The target was the UPF0235 protein Cphamn1_2066 from Chlorobium phaeobacteroides.

Target sequence: MLQVQEKAGSVFFSIKAQPRSSKSMITGEYDGSIKVNLKAPPVDGEANLECCRLLARTLGVARSSVEIVSGTRGKMKRVKVFGLSAVEFTEKITPYLYSSP

Starting nanobody, numbered sequentially along the chain: QVQLQESGGGLVQPGSSLRLSCAASGFTFSDDYMHWVRQAPGKGPEWVSIISDDGSRINYATSVKGRFSISRDNPSKTLYLQMNSLRPEDSAVYYCARMKIIRGPDGTTIVILDYRGQGTQVTVSS

Folding the sequences together gives this model.
């Protein structure tokens, strides 16, 4: 069950990254986190940049609006997105959460 | 216990209209946003539409915008989807789903997507 927090004009949520995937895409929800496949190898710098690009593209926001605020070295990451409400974020992300059974 | 029960599906020809209903119980329906989601055979689920707790915010997937209309009646705890100009690609099982909004005292808002019903079948065939 997805949880998204909104505070001071930003939304906060968790992702679970799966590196070395065939395609970079949001694949669903897992235990309150958004599942994200990334083509990049499991080195934090590359996967993190790709993750931020994917999220910015999906949400229709500038890349500078997307920041990984913790978990930069792990598969479980906490993300901040400036300029969206939790409801707006959920509206935009929901189609992608239902793209995997 | 939360219960959502969809109805109103059927077999129709292209260009037809259908109105789906979703009866809700076991929670405070007027506090929550509601969604419609659909799933065609052999495909993953696809989000269709969202409506806010008071009906003031509504949005649609691009594929249905201009043809579908979501509404709700909070006194009767019922969610609706009016589907006009139906196409074969609209054929799916349609589910209503709850989006619970929790607003904390510190200005934090938490959104939870937690439940959907058993669905109602819509089949659009020539």
């Amino acid at each position: 069950m997805l949880q998204v927090q909104e505070k001071a004009g930003s939304v906060f949520f968790s992702i679970k990254a799966q590196p070395r995937s065939s395609k970079s895409m949001i694949t669903g929800e897992y235990d309150g986190s958004i599942k994200v496949n990334l083509k990049a190898p499991p080195v934090d710098g590359e996967a993190n940049l790709e993750c931020c690009r994917l999220l910015a593209r999906t949400l229709g926001v500038a890349r500078s609006s997307v920041e990984i605020v913790s978990g930069t070295r792990g598969k479980m990451k906490r993300v901040k997105v400036f300029g969206l409400s939790a409801v707006e974020f959920t509206e935009k992300i929901t189609p992608y959460l239902y793209s995997s059974p | 216990q939360v219960q959502l029960q969809e109805s109103g599906g059927g077999l129709v020809q292209p260009g037809s209209s259908l109105r789906l209903s979703c009866a809700a119980s076991g929670f405070t329906f007027s506090d929550d946003y509601m969604h419609w989601v659909r799933q065609a055979p052999g495909k993953g689920p696809e989000w269709v539409s969202i409506i806010s707790d008071d009906g003031s915010r509504i949005n649609y997937a691009t594929s249905v915008k201009g043809r579908f209309s979501i509404s709700r009646d909070n006194p009767s705890k019922t969610l609706y989807l009016q589907m006009n100009s139906l196409r074969p690609e609209d054929s799916a099982v349609y589910y209503c789903a709850r989006m619970k909004i929790i607003r904390g005292p510190d200005g934090t808002t938490i959104v939870i997507l937690d439940y959907r019903g058993q669905g109602t079948q819509v089949t659009v065939s020539s």

Every structure here, like every gain, loss or tie in binding, was computed rather than measured.

With glycine in place of the binder's Arg57, in CDR2, the predicted interface was about as good as that of the starting design. Arginine had formed a salt bridge with the target's Glu91, which glycine cannot do. The tie suggested that the bridge was dispensable, but the variant could not be placed reliably on the target. The starting design remained the running best.

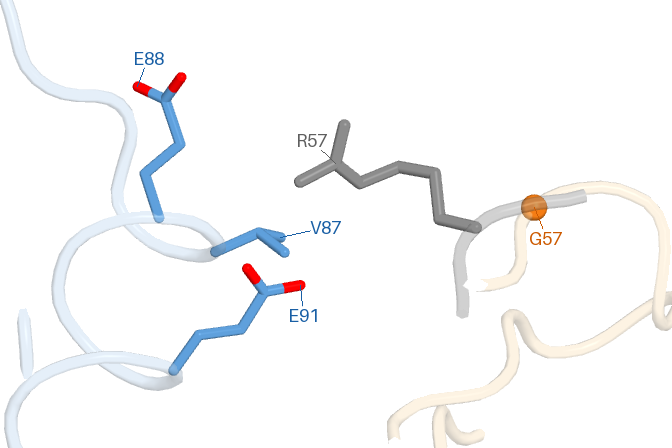
Glycine in place of Arg57, with the old side chain in gray, the new residue in orange and the target's Val87, Glu88 and Glu91 in blue. Dashes in these pictures mark polar contacts in a single prediction; a bond that most other predictions lack is treated as absent in the text.

Giving the binder leucine in place of His35, tyrosine in place of Ile101 and asparagine in place of Thr109 brought no real change in predicted binding. His35 in CDR1 and Ile101 in CDR3 had only grazed the target's Thr94 and Val87, respectively. Thr109, also in CDR3, had paired with the target's Glu6 through backbone atoms, which asparagine could in principle do too. The new arrangement was uncertain, and the mutations were dropped.

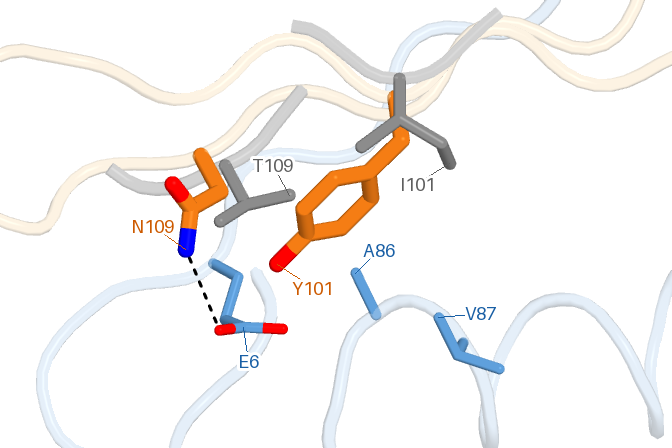
Asparagine in place of Thr109 and tyrosine in place of Ile101, near the target's Glu6, Ala86 and Val87.

With serine in place of Ile50, histidine in place of Met99 and lysine in place of Thr108, the binder's predicted affinity fell. In CDR3, Met99 had rested against the target's Val87 and Thr90, and Thr108 against its Gln5, while Ile50 in CDR2 had just brushed its Glu91. Making two hydrophobic side chains polar may have hurt, but without a trustworthy structure or separate variants, no single mutation could be blamed.

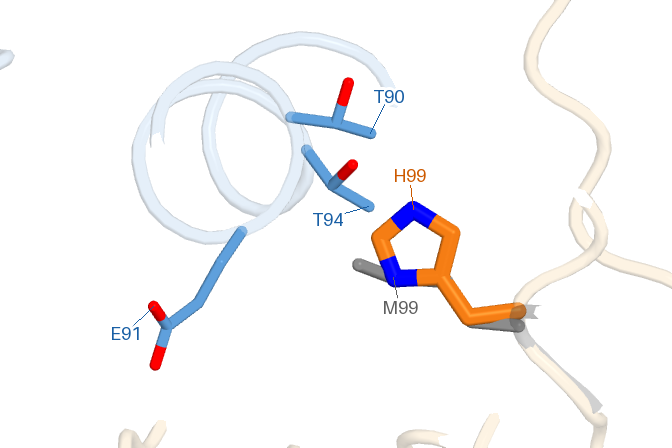
Histidine in place of Met99 beside the target's Thr90, Glu91 and Thr94, with the old binder laid onto the new pose.

Introduced together, isoleucine in place of Tyr33, arginine in place of Ile50 and tryptophan in place of Arg57 impaired modelled binding. The binder gave up a CDR1 ring that had leaned on the target's Val87, along with the arginine that had bridged to its Glu91. Whether the new side chains found partners was unclear, because the model settled on no dependable position.

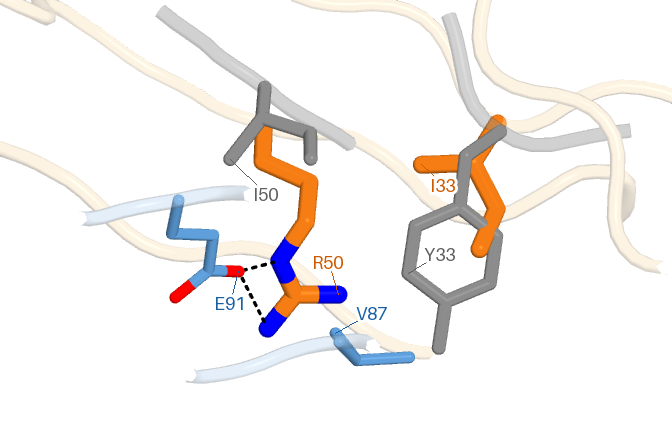
Arginine in place of Ile50 and isoleucine in place of Tyr33, with the target's Val87 and Glu91.

The variant with leucine in place of Ile110, in CDR3, was predicted to bind about as well as the running best. Both isomers lay against the target's Gln3, but the binder shifted. Its gains included a hydrogen bond from His35 to the target's Tyr98, while its losses included backbone bonds to the target's Val4 and Glu6. These may have cancelled out, and the starting design stayed on.

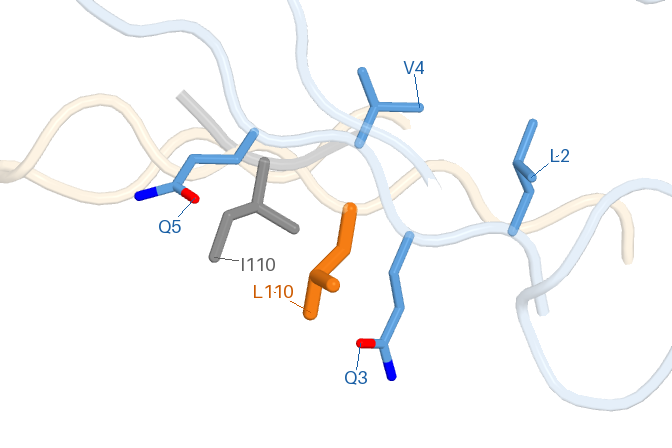
Leucine in place of Ile110, alongside the target's Leu2, Gln3, Val4 and Gln5.

With tyrosine in place of Arg57, the computed interface was better than that of the running best. The ring packed against the target's Glu91, replacing the salt bridge, and the binder moved. Its Ile50 took over from Trp47 against the target's Thr94, and its Tyr33 left the target's Val87. CDR3 also slid along the target's strand: Thr109 lost its backbone bond to Glu6, and Val111 now paired with Leu2 rather than Val4.

Since glycine had only tied, the gain probably came from adding tyrosine rather than simply removing a charge. Tryptophan had appeared only alongside other mutations, so it said little about rings in general. This variant became the running best.

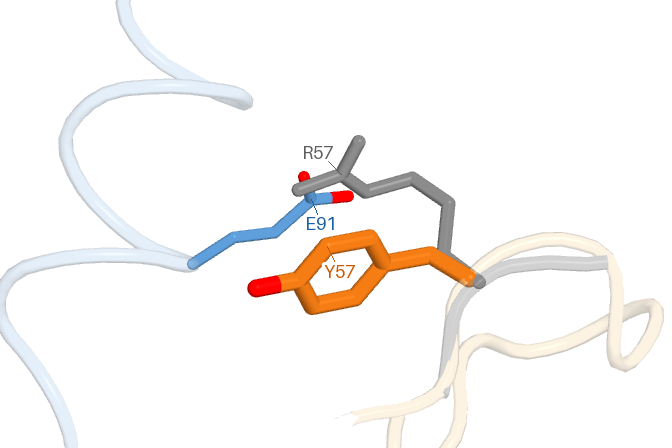
Tyrosine in place of Arg57 next to the target's Glu91, with the old binder superimposed on the new pose.

When that binder took on threonine in place of Met99, leucine in place of Ile110 and threonine in place of Val111, the result was an improvement in predicted binding. Met99 had been touching the target's Thr90 and Thr94, whereas the smaller, polar Thr99 hydrogen-bonded to its Tyr98. Leu110 reached the target's Gln3 as well as Met1. Thr111 kept the backbone bond to the target's Leu2 but no longer packed against that residue.

Elsewhere, the binder's Ala97 met the target's Tyr98, and framework residues Pro45 and Trp47 gained backbone hydrogen bonds with the target's Ser100 and Ser99. A closer fit around the end of the target's helix may have helped, though no one mutation could take the credit. All three were carried forward.

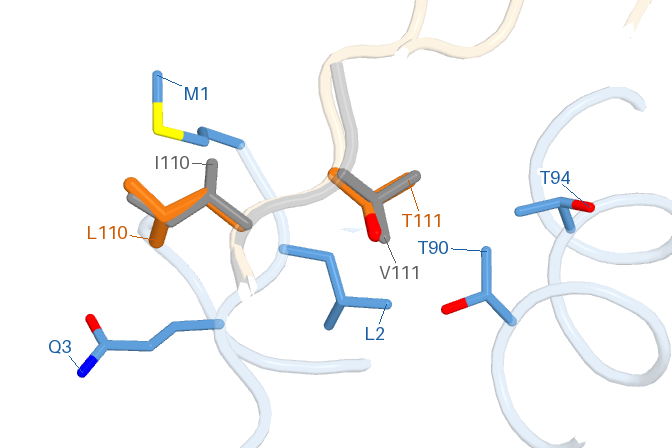
Threonine in place of Val111 and leucine in place of Ile110, among the target's Met1, Leu2, Gln3, Thr90 and Thr94.

With serine in place of Asp106, the binder's expected affinity fell sharply. This CDR3 aspartate had made only glancing contact with the target's Gln5, so the contacts did not explain so large a loss. It may have helped shape the turn between its neighboring proline and glycine, but the variant gave no reliable structure to check that against.

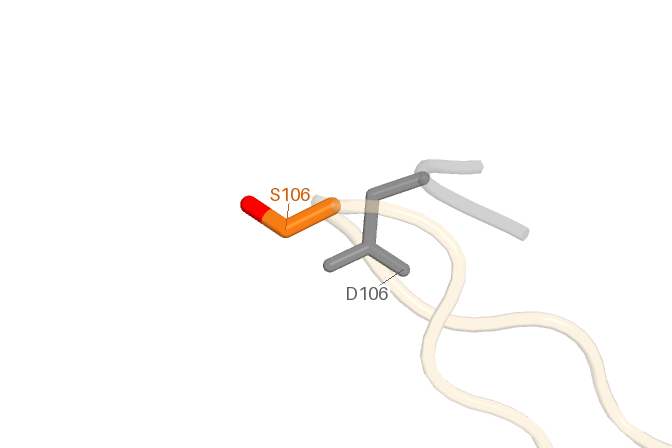
Serine in place of Asp106, with no target residue near enough to be drawn.

Alanine in place of Asp114, also in CDR3, severely impaired predicted binding. Aspartate had hardly reached the target's Tyr98, and alanine packed against it, but the whole binder shifted. Its Tyr33 lost a hydrogen bond and packing with the target's Glu91, and its His35 moved from the target's Tyr98 to Thr90. New framework contacts with the target's Pro95 apparently did not make up the difference.

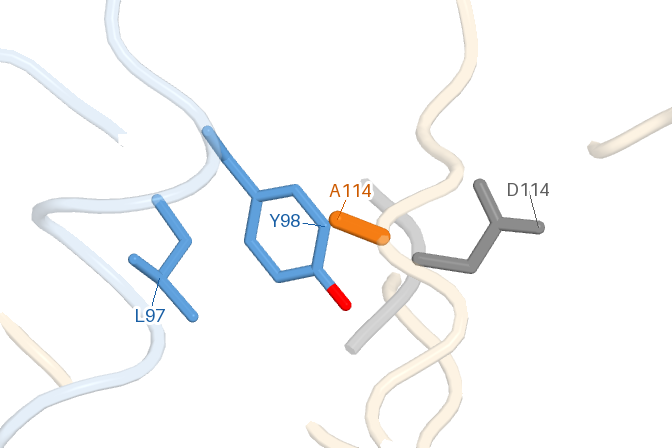
Alanine in place of Asp114 by the target's Leu97 and Tyr98, with the old binder overlaid on the new pose.

The variant with glutamine in place of Arg103 was a weaker predicted binder than the running best. The CDR3 arginine had merely skimmed the target's Val87, and glutamine found no consistent partner. As the binder repositioned, its His35 and Val37 came off the target's Tyr98, and its Pro45 traded the bond to the target's Ser100 for contact with that tyrosine. The cost may therefore have been indirect.

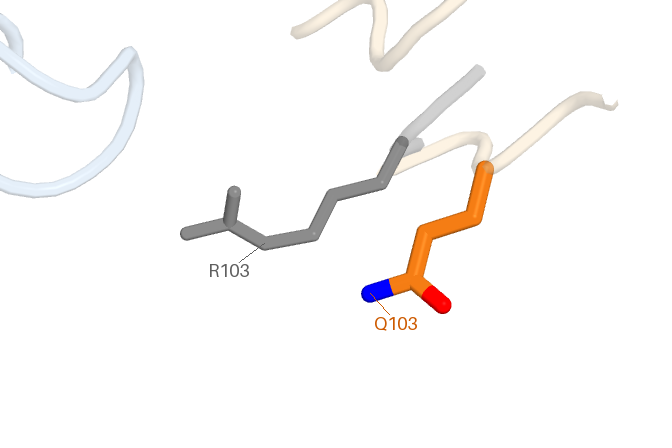
Glutamine in place of Arg103, with the old binder laid onto the new pose and no target residue close enough to show.

With valine in place of Thr108, the binder's modelled hold on the target loosened. Threonine had sat against the target's Gln3, while valine, similar in shape but lacking the hydroxyl, made a backbone bond with its Glu6. The binder moved again, separating its Tyr33 from the target's Glu91 and its His35 from the target's Tyr98. Those losses plausibly outweighed the new contacts.

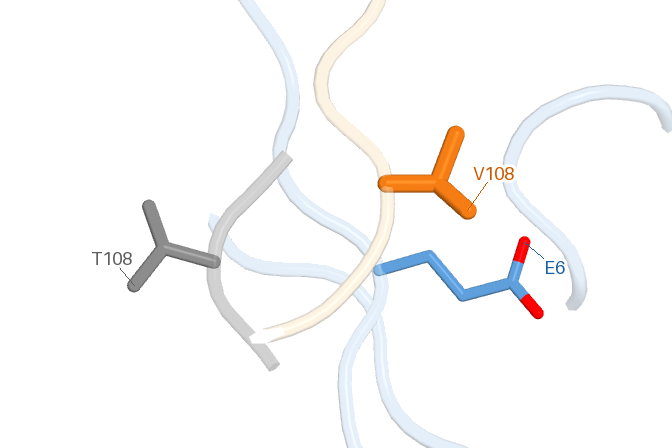
Valine in place of Thr108 near the target's Glu6, with the old binder aligned to the new pose.

With valine in place of Thr111, the predicted interface was better than that of the running best. Restoring the original residue preserved the backbone bond to the target's Leu2 and the contact with its Thr90, and recovered the packing against Leu2. The binder's Trp47 also gained contact with the target's Tyr98. A methyl group probably suited the neighboring leucine better than a hydroxyl did, implying that the earlier triple mutation had succeeded despite Thr111. The valine was kept.

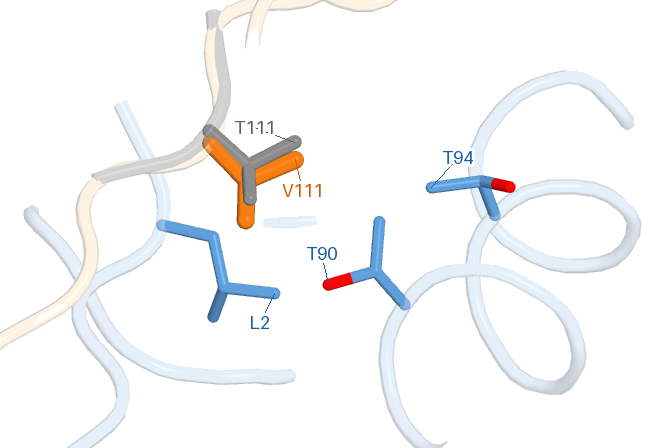
Valine in place of Thr111, with the target's Leu2, Thr90 and Thr94.

Putting tryptophan in place of the binder's Arg98, at the base of CDR3, led to a loss of computed binding. Either residue made a backbone hydrogen bond to the target's Tyr98, and in the variant the binder's Asp114 added another. The contacts did not account for the decline, though the lost charge or added bulk may have disturbed the loop.

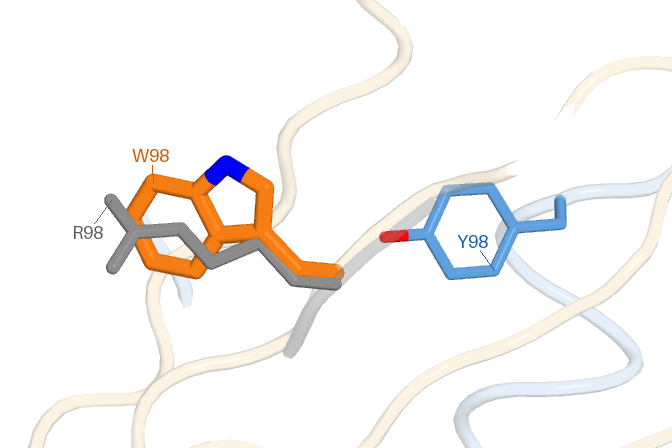
Tryptophan in place of the binder's Arg98, beside the target's Tyr98.

With phenylalanine in place of Leu113, in CDR3, predicted affinity fell. The ring kept leucine's contacts with the target's Leu97 and Tyr98 and extended to its Glu29. Despite other small additions, the binder lost the packing of Val111 on the target's Leu2 and of Trp47 on its Tyr98, the very contacts gained when valine returned. The larger side chain may have crowded them out, and leucine stayed.

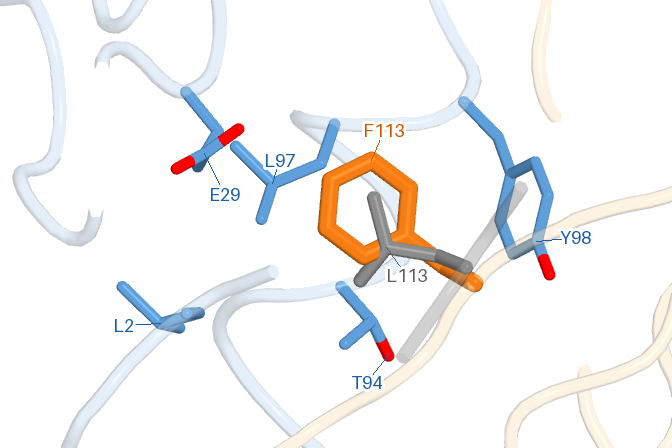
Phenylalanine in place of Leu113, among the target's Leu2, Glu29, Thr94, Leu97 and Tyr98.

The best design overall carried tyrosine in place of Arg57, threonine in place of Met99 and leucine in place of Ile110. It was predicted to bind far better than the starting nanobody, with moderate confidence in the modelled interface.

Final sequence: QVQLQESGGGLVQPGSSLRLSCAASGFTFSDDYMHWVRQAPGKGPEWVSIISDDGSYINYATSVKGRFSISRDNPSKTLYLQMNSLRPEDSAVYYCARTKIIRGPDGTTLVILDYRGQGTQVTVSS

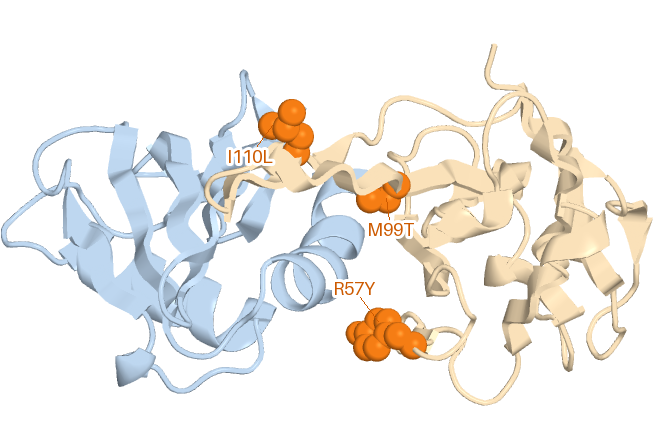
The whole final complex, with the target in pale blue, the binder in pale orange and the side chains that differ from the start as orange spheres.

The predictions favored a binder that held both the target's N-terminal strand and its helix ending at Tyr98. Along the strand, the binder's Gly107, Thr109 and Val111 paired backbone to backbone with the target's Glu6, Val4 and Leu2. Aliphatic side chains at binder positions 110 to 113 supplied packing, with valine preferred to threonine at 111 and leucine to phenylalanine at 113. Leucine at 110 showed no advantage on its own.

On the helix, the favored design set the binder's Tyr33 and Tyr57 against the target's Glu91. It surrounded the target's Tyr98 with His35, Val37, Trp47, Ala97 and Leu113, and offered it a hydrogen bond from the small, polar Thr99, whose effect was never isolated.

The predictions argued against the replacements tried for the binder's Arg98, Arg103, Asp106, Thr108 and Asp114, especially the two aspartates. Several looked peripheral when mutated, yet in the final model Arg103 formed a salt bridge with the target's Glu6, and Asp106 a backbone hydrogen bond with its Gln5. Extra bulk at binder position 113 was also disfavored, as were shifts that pulled the binder's His35 off the target's Tyr98, even when they brought new contacts.